The starting design is a 118-residue nanobody that sits against a patch of helices and loops on isonitrile hydratase, using its framework as well as all three CDR loops. The structures and binding outcomes here all come from computation, and none was measured at the bench.

Target sequence: MKIAIVCFDNFTDIDVFLPWDLLNRVRLVGGISDWDVQLLGTEQSHISMSGLRIPMTGSISNIPFADAVIFASGKGVKDLYKNQQYINSIHVDPQRQLIGSMCSGSLLLGAKKLLTGKKATTYPSAVEQLKEFGVEVIEKSFVNEGNISTAAGCFAAQELSAWIIRTLLNEEMVDIVLETVQPVGKGLYF

Starting design: QVQLVETGGGLVQAGGSLRLSCATSGFSVSDSNSGWYRQAPGKERELVASISKDGKANYADSVKGRFTISRDNAKNTISLEMNSLKPDDTAVYYCNIHPESDPFADNWGQGTQVTVSS

Co-folded model of the target and the binder:
Amino acid sequence: MKIAIVCFDNFTDIDVFLPWDLLNRVRLVGGISDWDVQLLGTEQSHISMSGLRIPMTGSISNIPFADAVIFASGKGVKDLYKNQQYINSIHVDPQRQLIGSMCSGSLLLGAKKLLTGKKATTYPSAVEQLKEFGVEVIEKSFVNEGNISTAAGCFAAQELSAWIIRTLLNEEMVDIVLETVQPVGKGLYF
Amino acid sequence: QVQLVETGGGLVQAGGSLRLSCATSGFSVSDSNSGWYRQAPGKERELVASISKDGKANYADSVKGRFTISRDNAKNTISLEMNSLKPDDTAVYYCNIHPESDPFADNWGQGTQVTVSS
Repeated sequence: MKIAIVCFDNFTDIDVFLPWDLLNRVRLVGGISDWDVQLLGTEQSHISMSGLRIPMTGSISNIPFADAVIFASGKGVKDLYKNQQYINSIHVDPQRQLIGSMCSGSLLLGAKKLLTGKKATTYPSAVEQLKEFGVEVIEKSFVNEGNISTAAGCFAAQELSAWIIRTLLNEEMVDIVLETVQPVGKGLYF
Repeated sequence: QVQLVETGGGLVQAGGSLRLSCATSGFSVSDSNSGWYRQAPGKERELVASISKDGKANYADSVKGRFTISRDNAKNTISLEMNSLKPDDTAVYYCNIHPESDPFADNWGQGTQVTVSS
């Protein structure tokens, strides 16, 4: 199984690393050795919104070979969702792949015409832009439409990661992973 | 060091068949994810077919059931068999190969022209 997280300059750190950490726990805690999480970009590294240089694990041309694809958020989305060369370089298949977005990353799905006539959520400041793609915006933290899901708010990464793990594996693995990140006294104990 | 050469393009009547071949050197196709793309005049390049390192093939809806991608590890080639060709299939066809040893490599051939007359 391959899970791709799509990054770019000025991505929101937590919206990449929270799903990165949760999804890697399938391998590290759940013991599934054929579970590979990737950071895909247009360069060998990208600078996050917090100013960290983060190495990518490969190029976005590897997206077609992933079983699930998550589009990150950040100020970088505003530079990319109207950039036709960038949008056309992304090749996803919603009939075969699970496709997800964190916060404003839903604008990239809108630009790919993946959300036209569908229900979705996004970060509050991106709602009007997402509506311009013919999307019915729902005021919830997580919205699923078949093989496409959208998450709003950083901690909705748990719902997004759970959906990917449940769909590609099972509910038991979801419970194993999510228990490890609960507050002490609510699933994690001394 | 890495080279890809597409062959097998040409002019064909609608309903006809062609077989494209991508000869590769400088790496092994057995360790690679591979794809065939096409670009028609005035359009963006689109993914037509892909084959993963483990042999799983996928197709765009517009060609599903008509096109077949294959990999020959012994000959180090990727092929696209195109049947029931339509005028809308007219494009330059490119192979693209991603060796696992270099996940940033974005290797493209020069392309081969396919023209389908009505």

Numbering runs sequentially along each chain, not by an antibody scheme. The binder's N33 and S50 rest on target F65, while framework residues Y37, E44 and L47 cover target P64, N88 and H91. Binder N58 and D61 hydrogen-bond to target R96 and Q95, respectively, and CDR3 follows the target from M56 to N62.

## Step 1: H98V

Binder H98, in CDR3, touches and hydrogen-bonds to target S61. Is H98V an upgrade for binding?

No, it is predicted to be a sideways move, so the starting design stays. Valine still touches S61, and binder D106 gains a hydrogen bond to it, which may make up for the one lost.

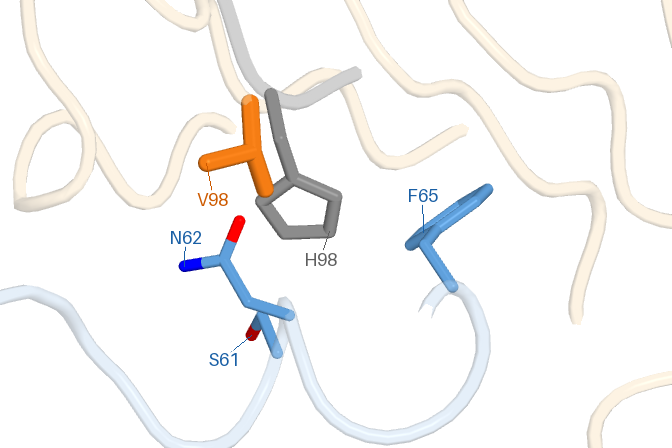
H98V beside target S61, N62 and F65, with the old side chain gray, the new one orange and target residues blue. In every panel, a dashed line is a polar contact in that particular model; only those that persist from model to model count as bonds in the text.

## Step 2: F104A

Binder F104, in CDR3, lies across target Q44, M56, T57 and G58. Where does F104A stand relative to the starting design?

It falls behind in predicted binding and is dropped. Alanine only grazes this patch, and new contacts from binder E100 and D106 apparently cannot replace the ring in this setting.

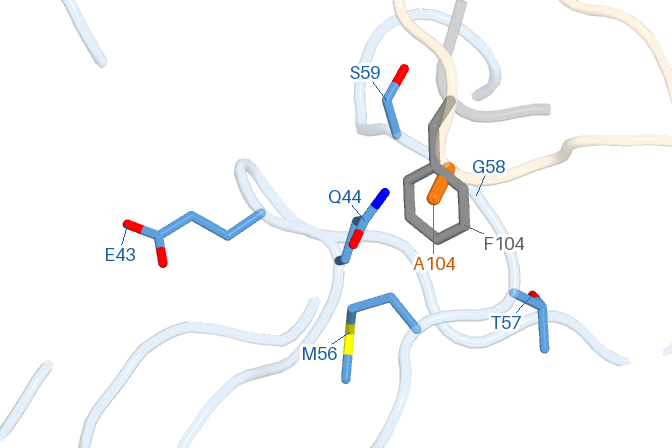
F104A beside target Q44, M56, T57 and G58.

## Step 3: H98Q and P103H

Binder H98 bonds to target S61, while P103 rests on target T57 and bonds through its backbone to S59 and N62. Is binding preserved with H98Q and P103H?

No, modelled binding is reduced, and neither swap stays. Those hydrogen bonds survive, but the T57 contact goes, as does binder D61's bond to target Q95. Losing proline's stiffness may matter, though the swaps cannot be judged separately.

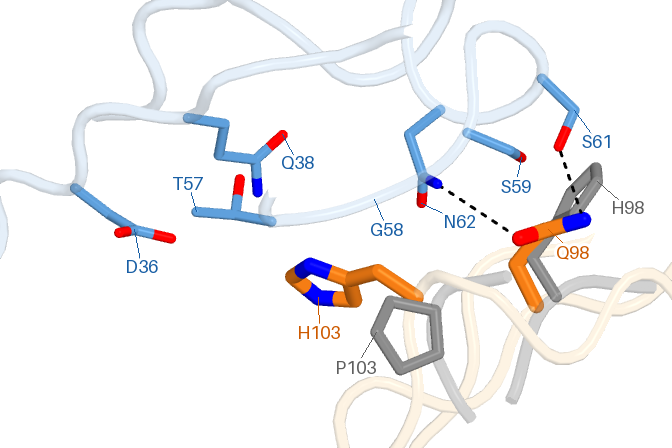
H98Q and P103H with target T57, S59, S61 and N62.

## Step 4: H98K

Does H98K, replacing the binder histidine that bonds to target S61, impair binding?

Yes, predicted binding is badly impaired, and the swap is dropped. No reliable pose emerges, so it is only a guess that a long, positive side chain fits poorly here.

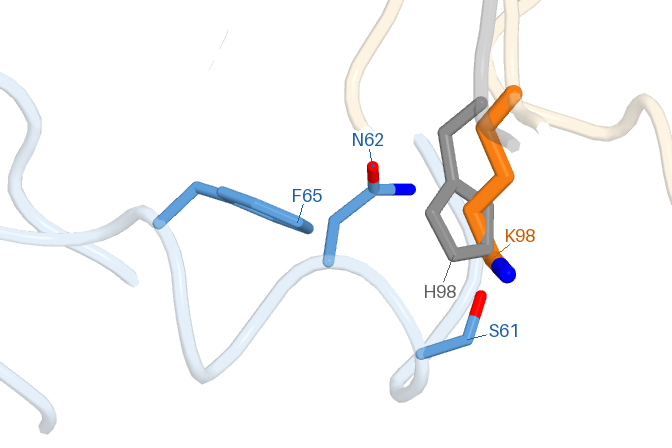
H98K near target S61, N62 and F65.

## Step 5: S52G

Binder S52, in CDR2, only brushes target F65. What is the effect of S52G on binding?

Negative, by prediction, so serine stays. Glycine brushes F65 too, while binder D61 loses its bond to target Q95. The local contacts do not explain the decline.

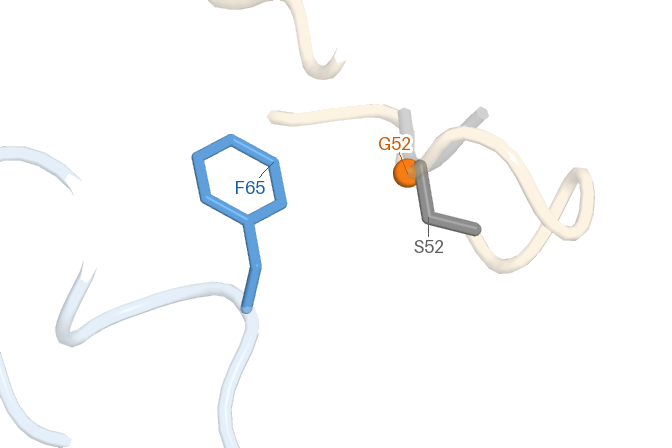
S52G beside target F65.

## Step 6: N33D

Binder N33, in CDR1, leans on target F65. What happens to affinity with N33D?

Predicted affinity falls sharply, and the swap is discarded. Aspartate keeps the F65 contact and even adds a salt bridge to target K2. The cost of partly burying a charge beside an aromatic ring may outweigh that gain.

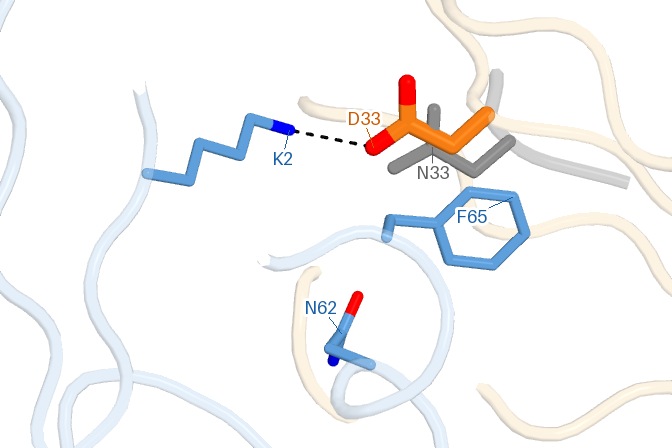
N33D with target K2, N62 and F65.

## Step 7: D54E and H98V

Binder D54, in CDR2, has no lasting contact with the target, and H98 bonds to target S61. Is D54E with H98V an upgrade?

Yes, it is a predicted upgrade and becomes the best design so far. E54 forms a salt bridge with target K2, V98 grazes target S61 and N62, and binder N33 gains a hydrogen bond to N62. Since H98V alone is neutral, glutamate's longer reach probably supplies the gain, though the swaps may cooperate.

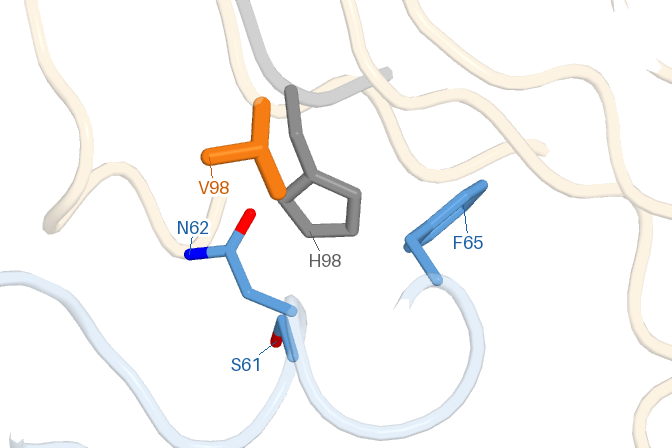
H98V with target S61, N62 and F65.

## Step 8: N33R and A105P

Binder N33 now engages target N62 and F65, while A105, in CDR3, skims target S59 and S61. Where do N33R and A105P leave binding relative to the best design so far?

It is predicted to lie far behind, and both are dropped. The variant cannot be placed with confidence. Arginine may crowd the site, or proline may distort CDR3.

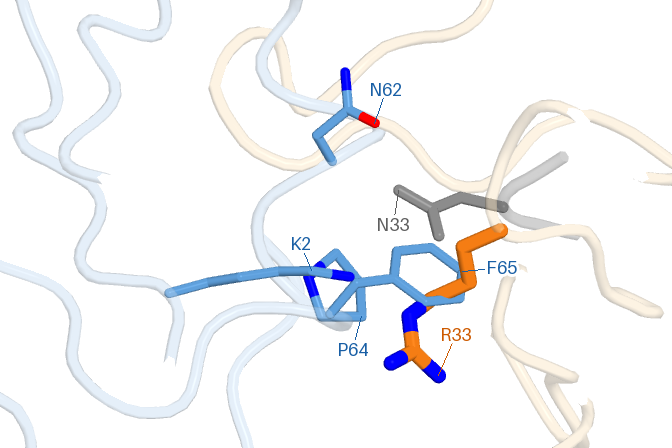
N33R, laid onto the earlier design's pose, near target K2, N62 and F65.

## Step 9: F104A

In the design carrying E54 and V98, binder F104 covers target E43, Q44, M56, T57 and G58. Is binding preserved with F104A?

Predicted binding is preserved and improved, so the swap is carried forward. A104 makes no steady contact and binder P103 loses its backbone bonds, but V98 settles against target S61 and N62, and binder E100 forms a salt bridge with target K2.

The same swap hurts in step 2, where that bridge also appears. Removing the ring may let CDR3 shift in a way that pays only with E54, V98 or both in place.

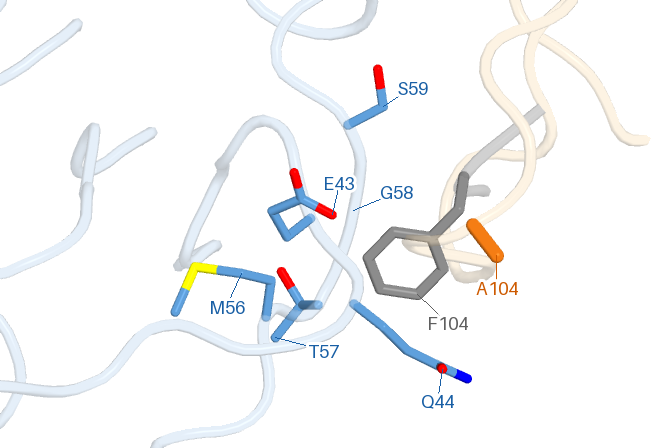
F104A against target E43, Q44, M56, T57 and G58.

## Step 10: S52Y and N96M

Binder S52 now rests on target F65, and N96, in CDR3, just reaches target S61. Do S52Y and N96M impair binding?

Yes, computed binding suffers heavily, and neither is kept. Both new side chains touch F65, and Y52 hydrogen-bonds to target R96. The contacts do not explain the loss, although crowding around F65 is possible.

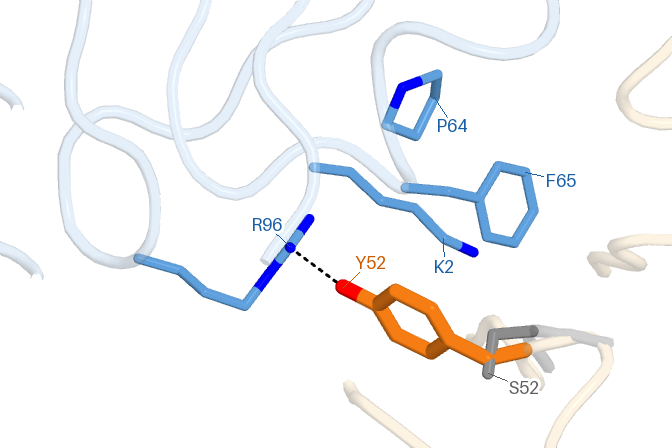
S52Y among target K2, P64, F65 and R96.

## Step 11: S101D and A105G

In the binder's CDR3, S101 lightly touches target T57, and A105 grazes target S59. What is the effect of S101D with A105G?

Positive for predicted binding, and both join the best design so far. D101 still only brushes T57, G105 has no steady contact, and binder P103 stops resting on T57. No new contact accounts for the gain, which may come from a change in loop shape due to either swap.

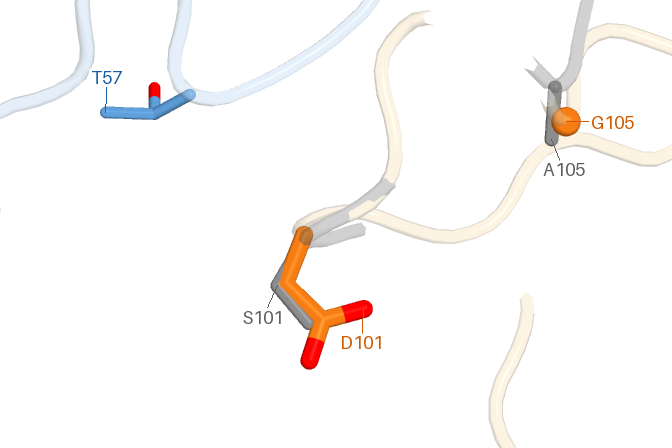
S101D and A105G with target T57.

## Step 12: V98A and D106S

Binder V98 sits against target S61 and N62, while D106, also in CDR3, hydrogen-bonds to target S59 and S61. What happens to affinity with V98A and D106S?

Expected affinity falls, so the pair is set aside. A98 only skims the surface, S106 keeps just the S61 bond, and binder E100 loses its packing against target K2. Both smaller side chains seem to loosen the fit, in unknown shares.

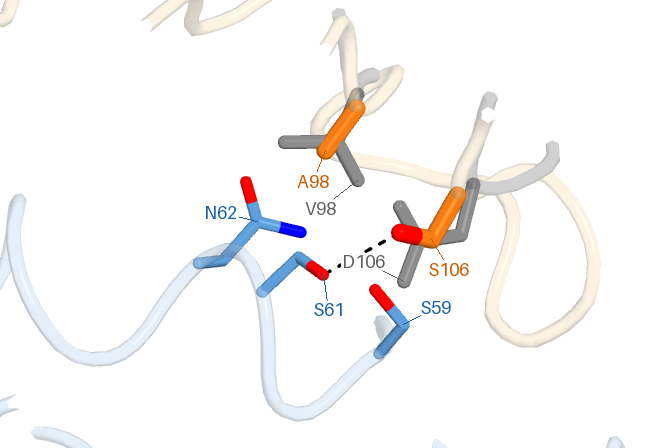
V98A and D106S beside target S59, S61 and N62.

## Step 13: S52Y and V98L

Binder S52 brushes target F65, and V98 lies against target S61 and N62. Is S52Y with V98L an upgrade?

No, it is a large predicted downgrade and is not kept. There is no dependable pose to inspect. Both variants with Y52 fare badly, which casts suspicion on its bulk, but tyrosine is never tried alone.

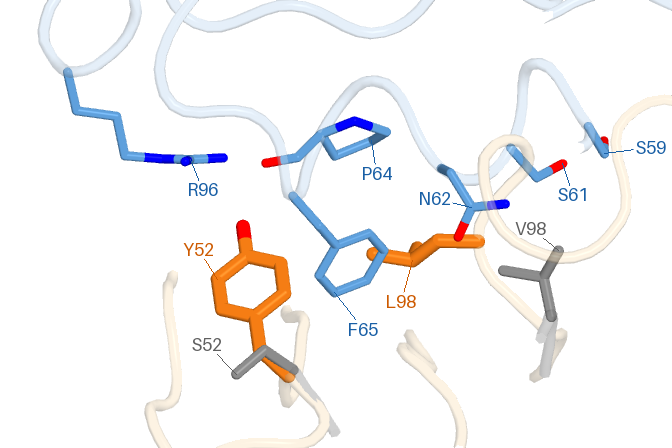
S52Y and V98L, laid onto the earlier design's pose, near target S61, N62, F65 and R96.

## Step 14: S50F

Binder S50, in CDR2, is tucked against target F65. Where does S50F stand relative to the best design so far?

It is far behind in modelled binding, so serine remains. The ring touches target P64, F65 and H91, but the binder sits differently, suggesting that the earlier pose has no room for it.

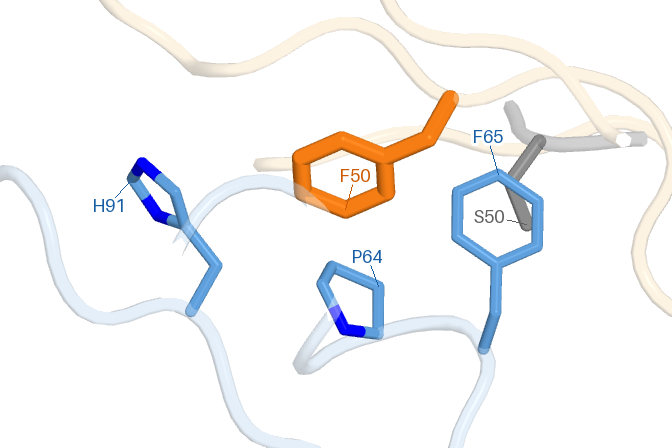
S50F with target P64, F65 and H91.

## Step 15: N58D

Binder N58, in CDR2, lies against target R96. Is binding preserved with N58D?

No, predicted binding is greatly reduced, and the swap is dropped. Aspartate keeps the contact and adds a salt bridge to R96, so the contacts leave the loss unexplained. Stripping water from the new charge may cost more than the bridge returns.

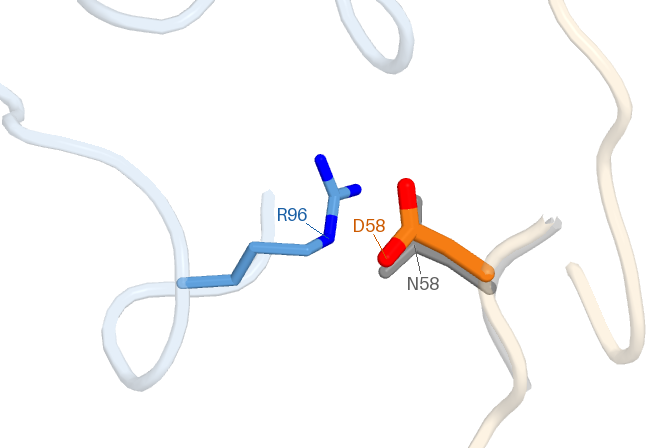
N58D beside target R96.

## What does this target want from a binder?

The best design overall comes from step 11 and carries D54E, H98V, S101D, F104A and A105G. It is predicted to bind far better than the start, with a confidently modelled interface.

Final design: QVQLVETGGGLVQAGGSLRLSCATSGFSVSDSNSGWYRQAPGKERELVASISKEGKANYADSVKGRFTISRDNAKNTISLEMNSLKPDDTAVYYCNIVPEDDPAGDNWGQGTQVTVSS

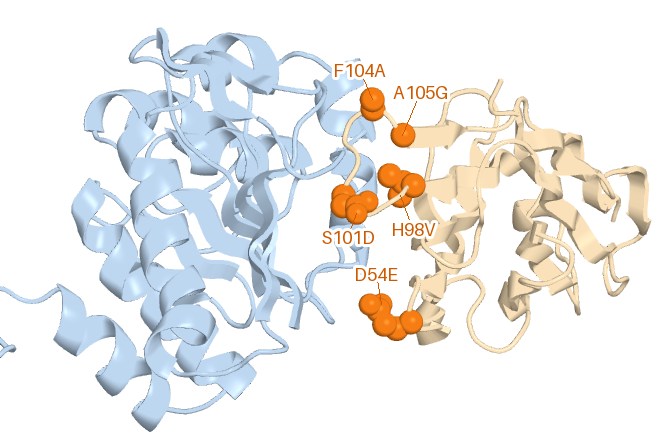
The final complex, with the target pale blue, the binder pale orange and side chains that differ from the start as orange spheres.

The predictions favor small, uncharged side chains around target F65, namely binder N33, S50 and S52, and a neutral N58 against target R96. Framework residues Y37, E44 and L47 also touch the target, though no swap tests them.

Along target S59, S61 and N62, they favor a compact V98, with hydrogen bonds from binder D106, N33 and the P99 backbone. Target K2 is met by glutamates at binder positions 54 and 100. Binder P103 and A104 cover the patch around target Q44, but alanine is favored at 104 only after E54 and V98 arrive, and D101 and G105 are supported only as a pair.

The predictions argue against aspartate at binder positions 33 and 58 despite the salt bridges, lysine at 98, glycine at 52 and added bulk facing target F65.